Researcher: This site on an addiction module antitoxin from the Bacteroidota/Chlorobiota group mixes hydrophobic and charged side chains with exposed loop backbone. How can a nanobody cover the greasy parts without leaving buried polar groups unpaired?

The target sequence is: MSYTVIIVKSAKKQIIKLPAFAIKEIFKKLIELETTPFPHGYKKLSGFENLYRVRVGQYRIIYYVDNNILIITVVKIGHRKDVYRL

The starting nanobody is: QVQLVESGGGVVQPGRSLRLSCAASGFISSIIIMGWYRQAPGKQRELVASILVEAGRTNYADSVKGRFTISRDNSKNTMYLQMNSLKPEDTAVYYCATLTDDDLDSEAYWGQGTQVTVSS

The two are predicted to dock like this:
Amino acid sequence: MSYTVIIVKSAKKQIIKLPAFAIKEIFKKLIELETTPFPHGYKKLSGFENLYRVRVGQYRIIYYVDNNILIITVVKIGHRKDVYRL
Amino acid sequence: QVQLVESGGGVVQPGRSLRLSCAASGFISSIIIMGWYRQAPGKQRELVASILVEAGRTNYADSVKGRFTISRDNSKNTMYLQMNSLKPEDTAVYYCATLTDDDLDSEAYWGQGTQVTVSS
Repeated sequence: MSYTVIIVKSAKKQIIKLPAFAIKEIFKKLIELETTPFPHGYKKLSGFENLYRVRVGQYRIIYYVDNNILIITVVKIGHRKDVYRL
Repeated sequence: QVQLVESGGGVVQPGRSLRLSCAASGFISSIIIMGWYRQAPGKQRELVASILVEAGRTNYADSVKGRFTISRDNSKNTMYLQMNSLKPEDTAVYYCATLTDDDLDSEAYWGQGTQVTVSS
């Protein structure tokens, strides 16, 4: 069973601003999600069905899994720096 | 911080329609998903419908598929739930909810709820 991973426009903009090593690691994780949508270290976000996050180094990928059409939608890339914002 | 205000609830006969609205304000740029939950007396709160803010992808509980439609007005930061062919089992308090990504542990925000009663 294989998923198609799509990345929303705002998440693409977040990715292109990252250092090259982080971009490589993020895409490696996205490729993994195609066959393993719930890899080690994933977390279901509270309050909503089908919404998850997974860590990649200092970053996290927030993604939505639609099992009916086998699409994973990456909705946000988070970074540890954002935790200092009040 | 996001504030949510629901409207559109009421008392209707079975088979009729209602349209719920949820207006969002505050730090709305951090909202990644919006949805409707409902809770009937003595029951657990359940997700009715959700919509991804940017992608527009929707999800529905099996019990409402084909009868309810969630949508969003991109220009007004407002989400809607069109509820057709209402049944007595749809009677519940309906809550608008969002999830933001302001930190590593995203938090859900909830409205105060609007009562929907379907009775003859």

Modeller: All structures and outcomes here are computed predictions, not measurements. Each variant is built on the best design so far and compared with it. Numbering is sequential along each chain, with no antibody scheme.

Researcher: What does R57T/D105E/A108P do in the binder?

Modeller: Predicted affinity increases, and these mutations carry forward. In CDR3, P108 rests against target G47 and F48, where alanine had no stable contact. E105 shifts a salt bridge from target K43 to R85, while T57 keeps target Y64 but loses D66 and T73. The proline's packing may help, though no mutation is isolated.

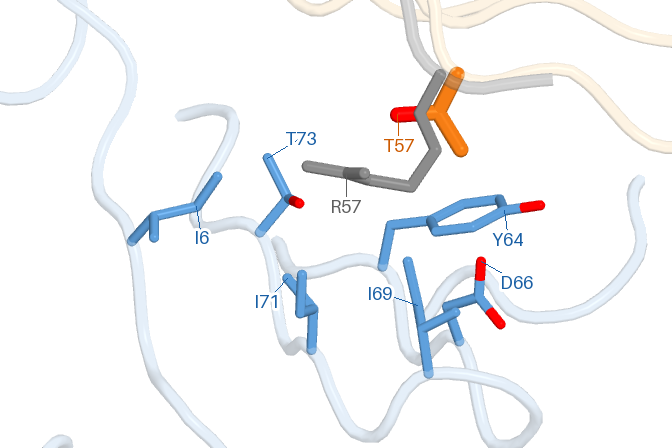
R57T near target Y64, D66 and T73, with the old side chain gray, the new one orange and target residues blue. Dashes in these pictures mark polar contacts in a single prediction; the discussion ignores those that don't recur across predictions.

Researcher: And L52F/N59W/D101W?

Modeller: It ranks worse. W101 packs broadly but gives up the salt bridge to target K76, and F52 loses target Y64 and T73. The pose shifts, and binder E54 loses its hydrogen bonds to the backbone of target K9 and S10.

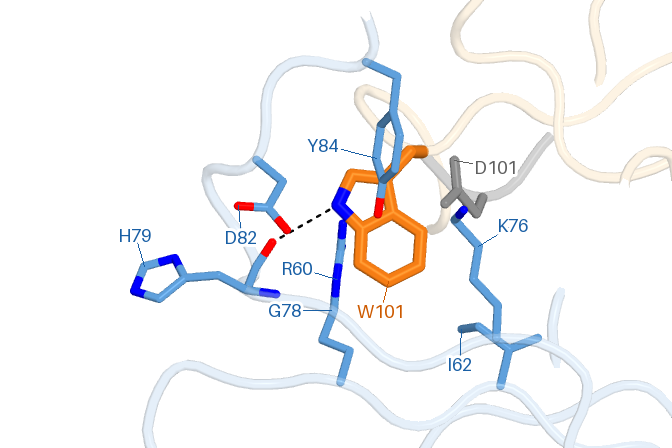
D101W among target R60, I62, K76 and Y84.

Researcher: What about S30Y/I33W/T98F?

Modeller: The modelled interface deteriorates sharply. W33 in CDR1 still meets target F48 and L51, but the binder moves, and its L47 and S50 lose target F48. The added bulk may prevent close seating.

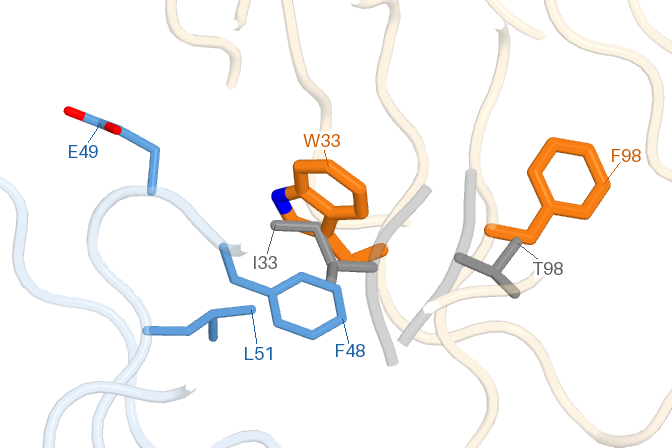
I33W/T98F beside target F48, E49 and L51.

Researcher: How does E54Y/T57M fare?

Modeller: Predicted binding is far weaker. In CDR2, E54 was hydrogen bonding to the target's K9 and S10 backbone and S10 side chain. Tyrosine turns to target K76 instead, while M57 trades target Y64 for T73. A carboxylate accepts hydrogen bonds well, so its loss is a plausible cause.

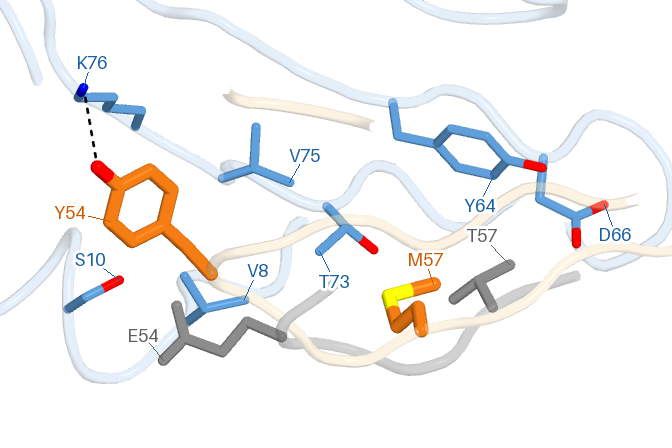
E54Y/T57M with target S10, Y64, T73 and K76.

Researcher: And T57R/D101E/D102E?

Modeller: Predicted affinity decreases. R57 contacts target Y64 just as threonine did. E101 still touches target K76 but lacks aspartate's salt bridge to it and the backbone hydrogen bond to target R60.

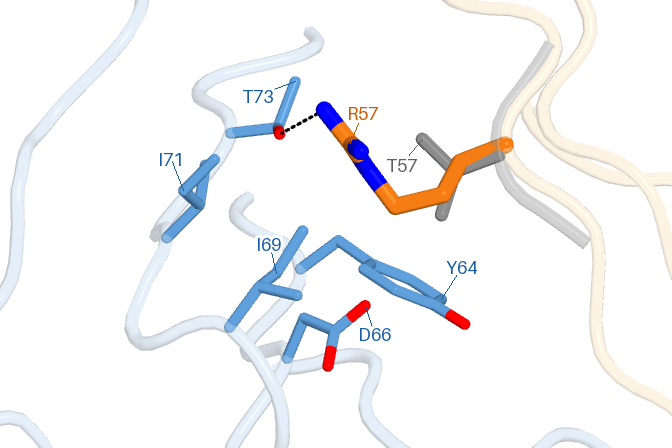
T57R near target Y64, D66 and T73.

Researcher: What happens with D101T/D102E?

Modeller: The ranking is essentially unchanged, so neither is kept. T101 loses those same bonds to target K76 and R60, suggesting that their loss alone doesn't explain the previous decline.

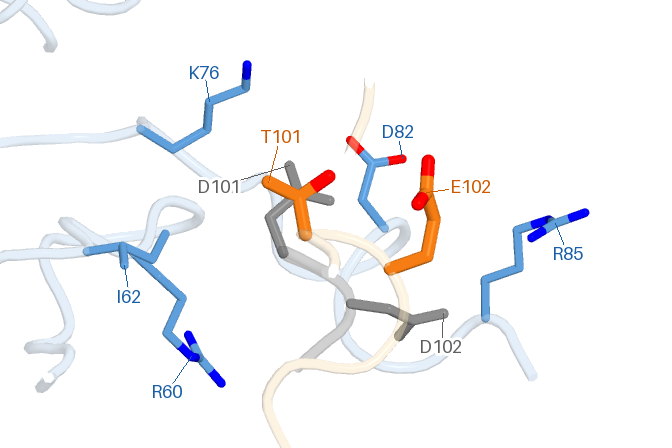
D101T/D102E with target R60, K76, D82 and R85.

Researcher: And L99K/D101S/S106G?

Modeller: The modelled interface improves, making this the best design so far. K99 preserves leucine's packing against target L45 and F48 and adds a hydrogen bond to the target's S46 backbone. Lysine's greasy stem and polar tip seem suited to this loop. G106 also bonds to target S46 through its own backbone, while S101 gives up the salt bridge to target K76.

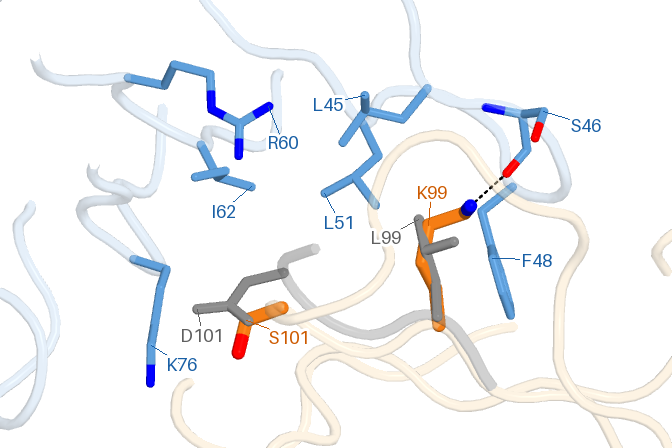
L99K/D101S near target L45, S46, F48 and K76.

Researcher: What does E54Y/A97V do?

Modeller: It ranks far worse. V97 gains packing against target F48, but Y54 only grazes target S10, and glutamate's hydrogen bonds again disappear.

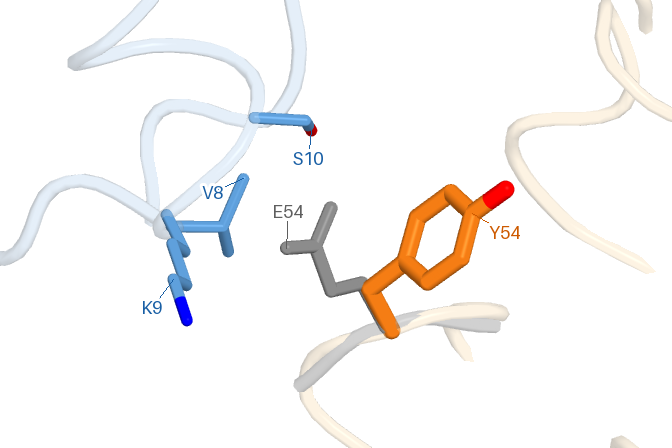
E54Y beside target V8, K9 and S10.

Researcher: How about M34L/A97Y/S101Q?

Modeller: Predicted affinity decreases steeply. Y97 bonds to the backbone of target G47, while the binder's framework Y37 loses its bond there and the pose shifts. Q101 touches target K76 as serine did. Crowding by the new tyrosine is one possible explanation.

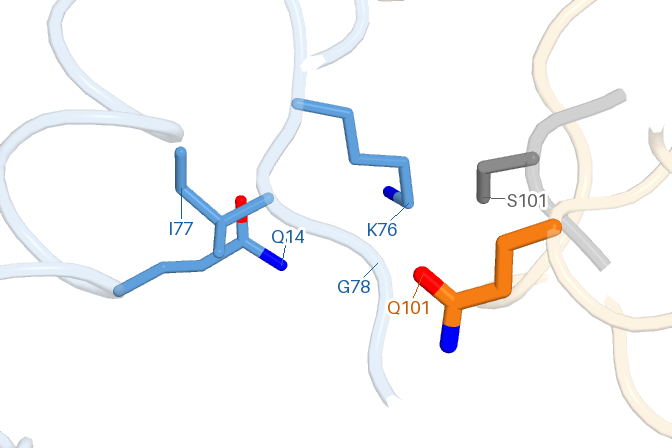
S101Q near target Q14 and K76.

Researcher: And S50R/L52D/L104I?

Modeller: This ranks far worse, with no reliable pose to interpret. Previously, binder S50 lay against target F48, and binder L52 against target Y64, T73 and V75. Placing charges on these largely nonpolar surfaces is probably costly.

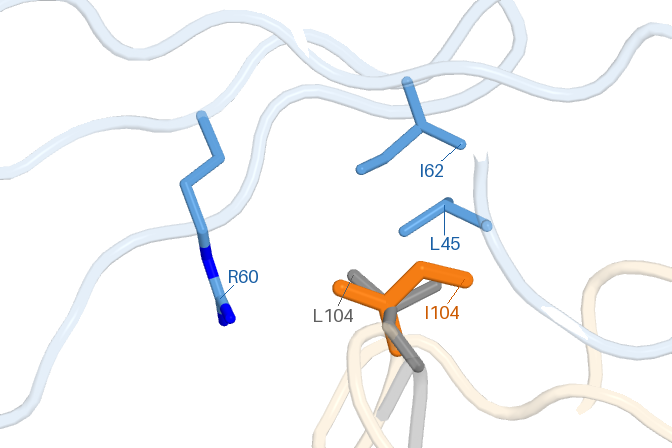
L104I with target L45, R60 and I62.

Researcher: What follows from I33A/K99L/P108A?

Modeller: Predicted binding is much weaker. All three positions still touch target F48, but A33 loses target Y64, L99 the hydrogen bond to target S46, and A108 target G47. Contacts surrounding the phenylalanine apparently matter too.

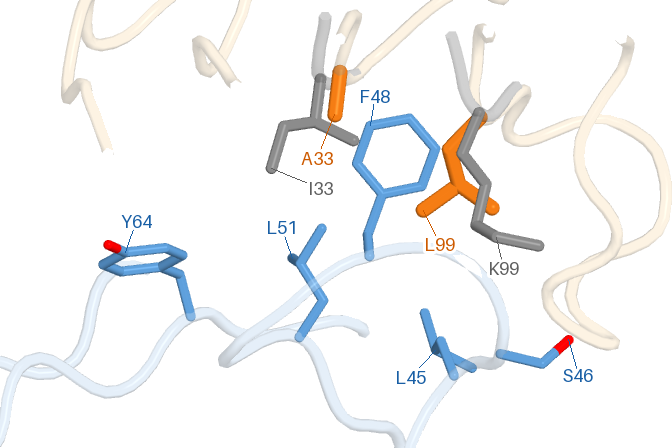
I33A/K99L near target S46, F48 and Y64.

Researcher: And I33Y/A55S/A97Y?

Modeller: The modelled interface deteriorates severely, and the binder's placement is uncertain. Binder I33 and A97 both lay by target F48, so two tyrosines may overfill that space, though there are no dependable contacts to confirm it.

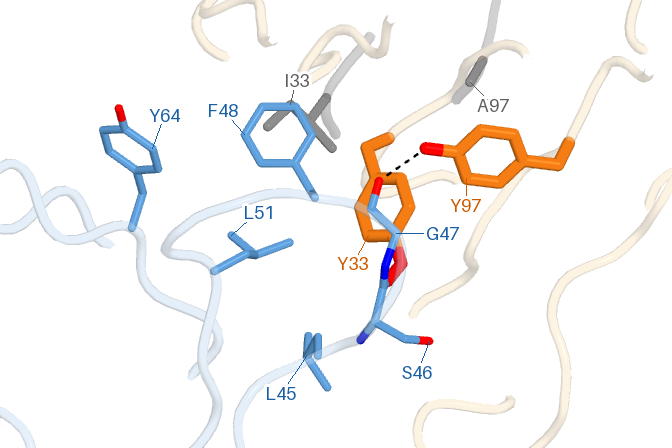
I33Y/A97Y with target G47, F48, L51 and Y64.

Researcher: What about E54L/T98I?

Modeller: Predicted affinity decreases greatly. I98 only brushes target F48, as threonine did. L54 keeps the packing against target V8 but loses the hydrogen bonds to K9 and S10, suggesting that packing alone is insufficient here. Binder E105 also loses a salt bridge to target R60.

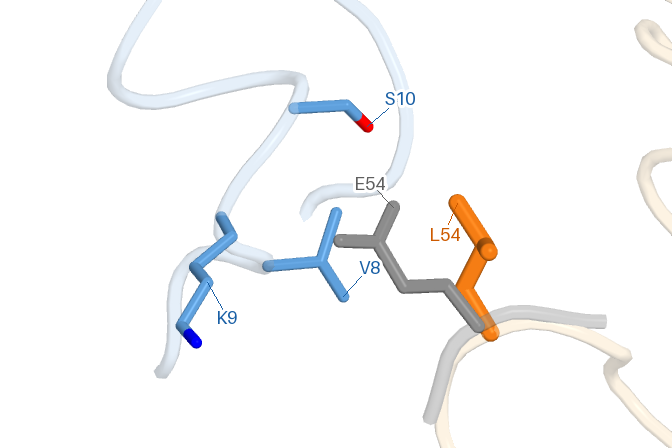
E54L beside target V8, K9 and S10.

Researcher: How does I28T/L104V fare?

Modeller: Predicted binding is stronger, and both mutations are kept. Position 28 has no stable contact either way, and V104 retains target I62 while releasing L45. Elsewhere, binder Y37 gains packing and a hydrogen bond with target F48, and binder I33 reaches target L51. The smaller valine may let its neighbours settle, but the mutated residues' own contacts don't explain the gain.

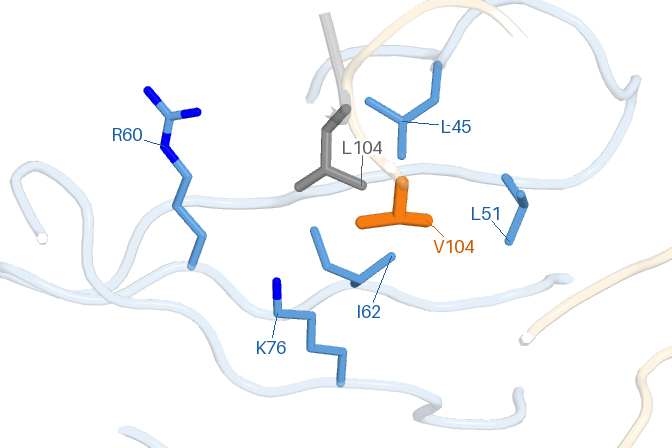
L104V near target L45, L51 and I62.

Researcher: And I33L/V104F/G106S?

Modeller: It ranks much worse. L33 loses target L51 and Y64, while S106 keeps the backbone bond to target S46. F104 covers target L45 and I62, but binder E105 loses its packing against those residues and target R60, perhaps displaced by the ring.

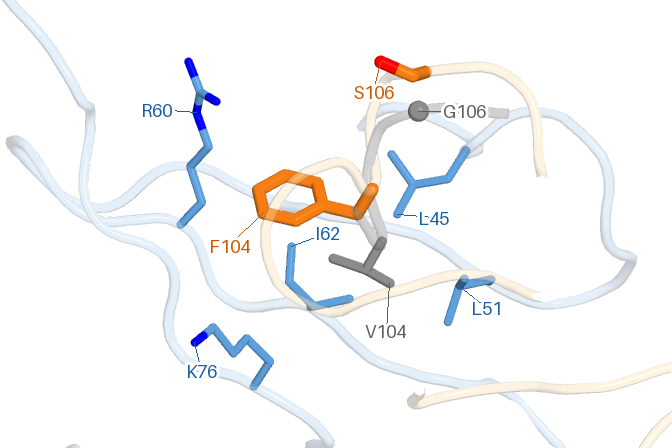
V104F/G106S with target L45, R60 and I62.

Researcher: What does L52N/G106N/E107L do?

Modeller: Predicted binding is far weaker, and no trustworthy pose emerges. The variant removes the leucine that covered target Y64, T73 and V75 and alters two residues that bonded to target S46. Either change could contribute.

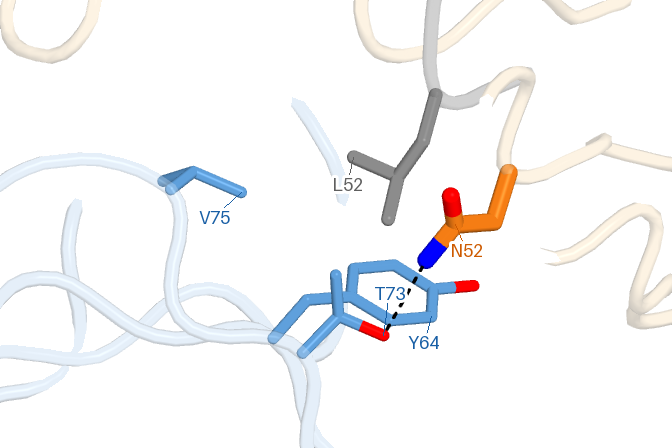
L52N with target Y64, T73 and V75.

Researcher: And K99L/S101E/D102E?

Modeller: Predicted affinity decreases. E101 gains a hydrogen bond to target Q14, but binder positions 99 and 107 both lose theirs to target S46. Leucine still meets target F48, which suggests that lysine's polar tip is useful.

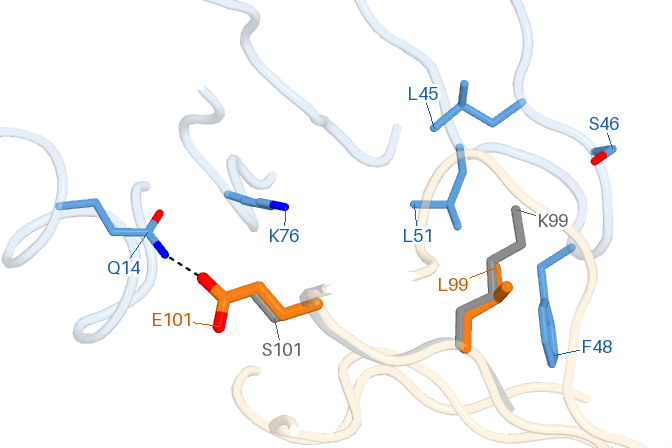
K99L/S101E near target Q14, S46, F48 and K76.

Researcher: Which design is best overall?

Modeller: The one combining R57T/D105E/A108P, L99K/D101S/S106G and I28T/L104V. It ranks far better than the start, and its interface is confidently predicted.

Its sequence is: QVQLVESGGGVVQPGRSLRLSCAASGFTSSIIIMGWYRQAPGKQRELVASILVEAGTTNYADSVKGRFTISRDNSKNTMYLQMNSLKPEDTAVYYCATKTSDDVEGEPYWGQGTQVTVSS

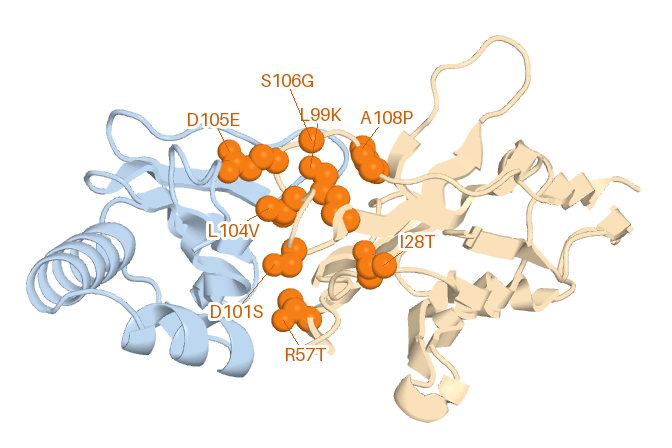
The final complex, with the target pale blue, the binder pale orange and side chains that differ from the start as orange spheres.

Researcher: What does this target want from a binder?

Modeller: The predictions favor snug packing bordered by hydrogen bonds, although grouped mutations leave individual contributions uncertain. Binder I33, Y37, L47, S50, A97, K99 and P108 surround target F48. Aliphatic binder residues cover the strands: L52 on target Y64, T73 and V75, I32 on target V75, and a compact V104 on target I62.

For polar contacts, they favor glutamate at binder position 54, facing target K9 and S10, and at 105, pairing with target R53 and R60. Binder K99, E107 and the G106 backbone bond to target S46, while binder Y37 holds the backbone of target G47 and F48. Small polar residues fit binder positions 57 and 101.

They disfavor variants that replace the binder's E54 or I33, make position 52 polar or charged, or put aromatic bulk at 52, 97 or 104. A larger side chain can gain contacts of its own while the modelled interface around it deteriorates.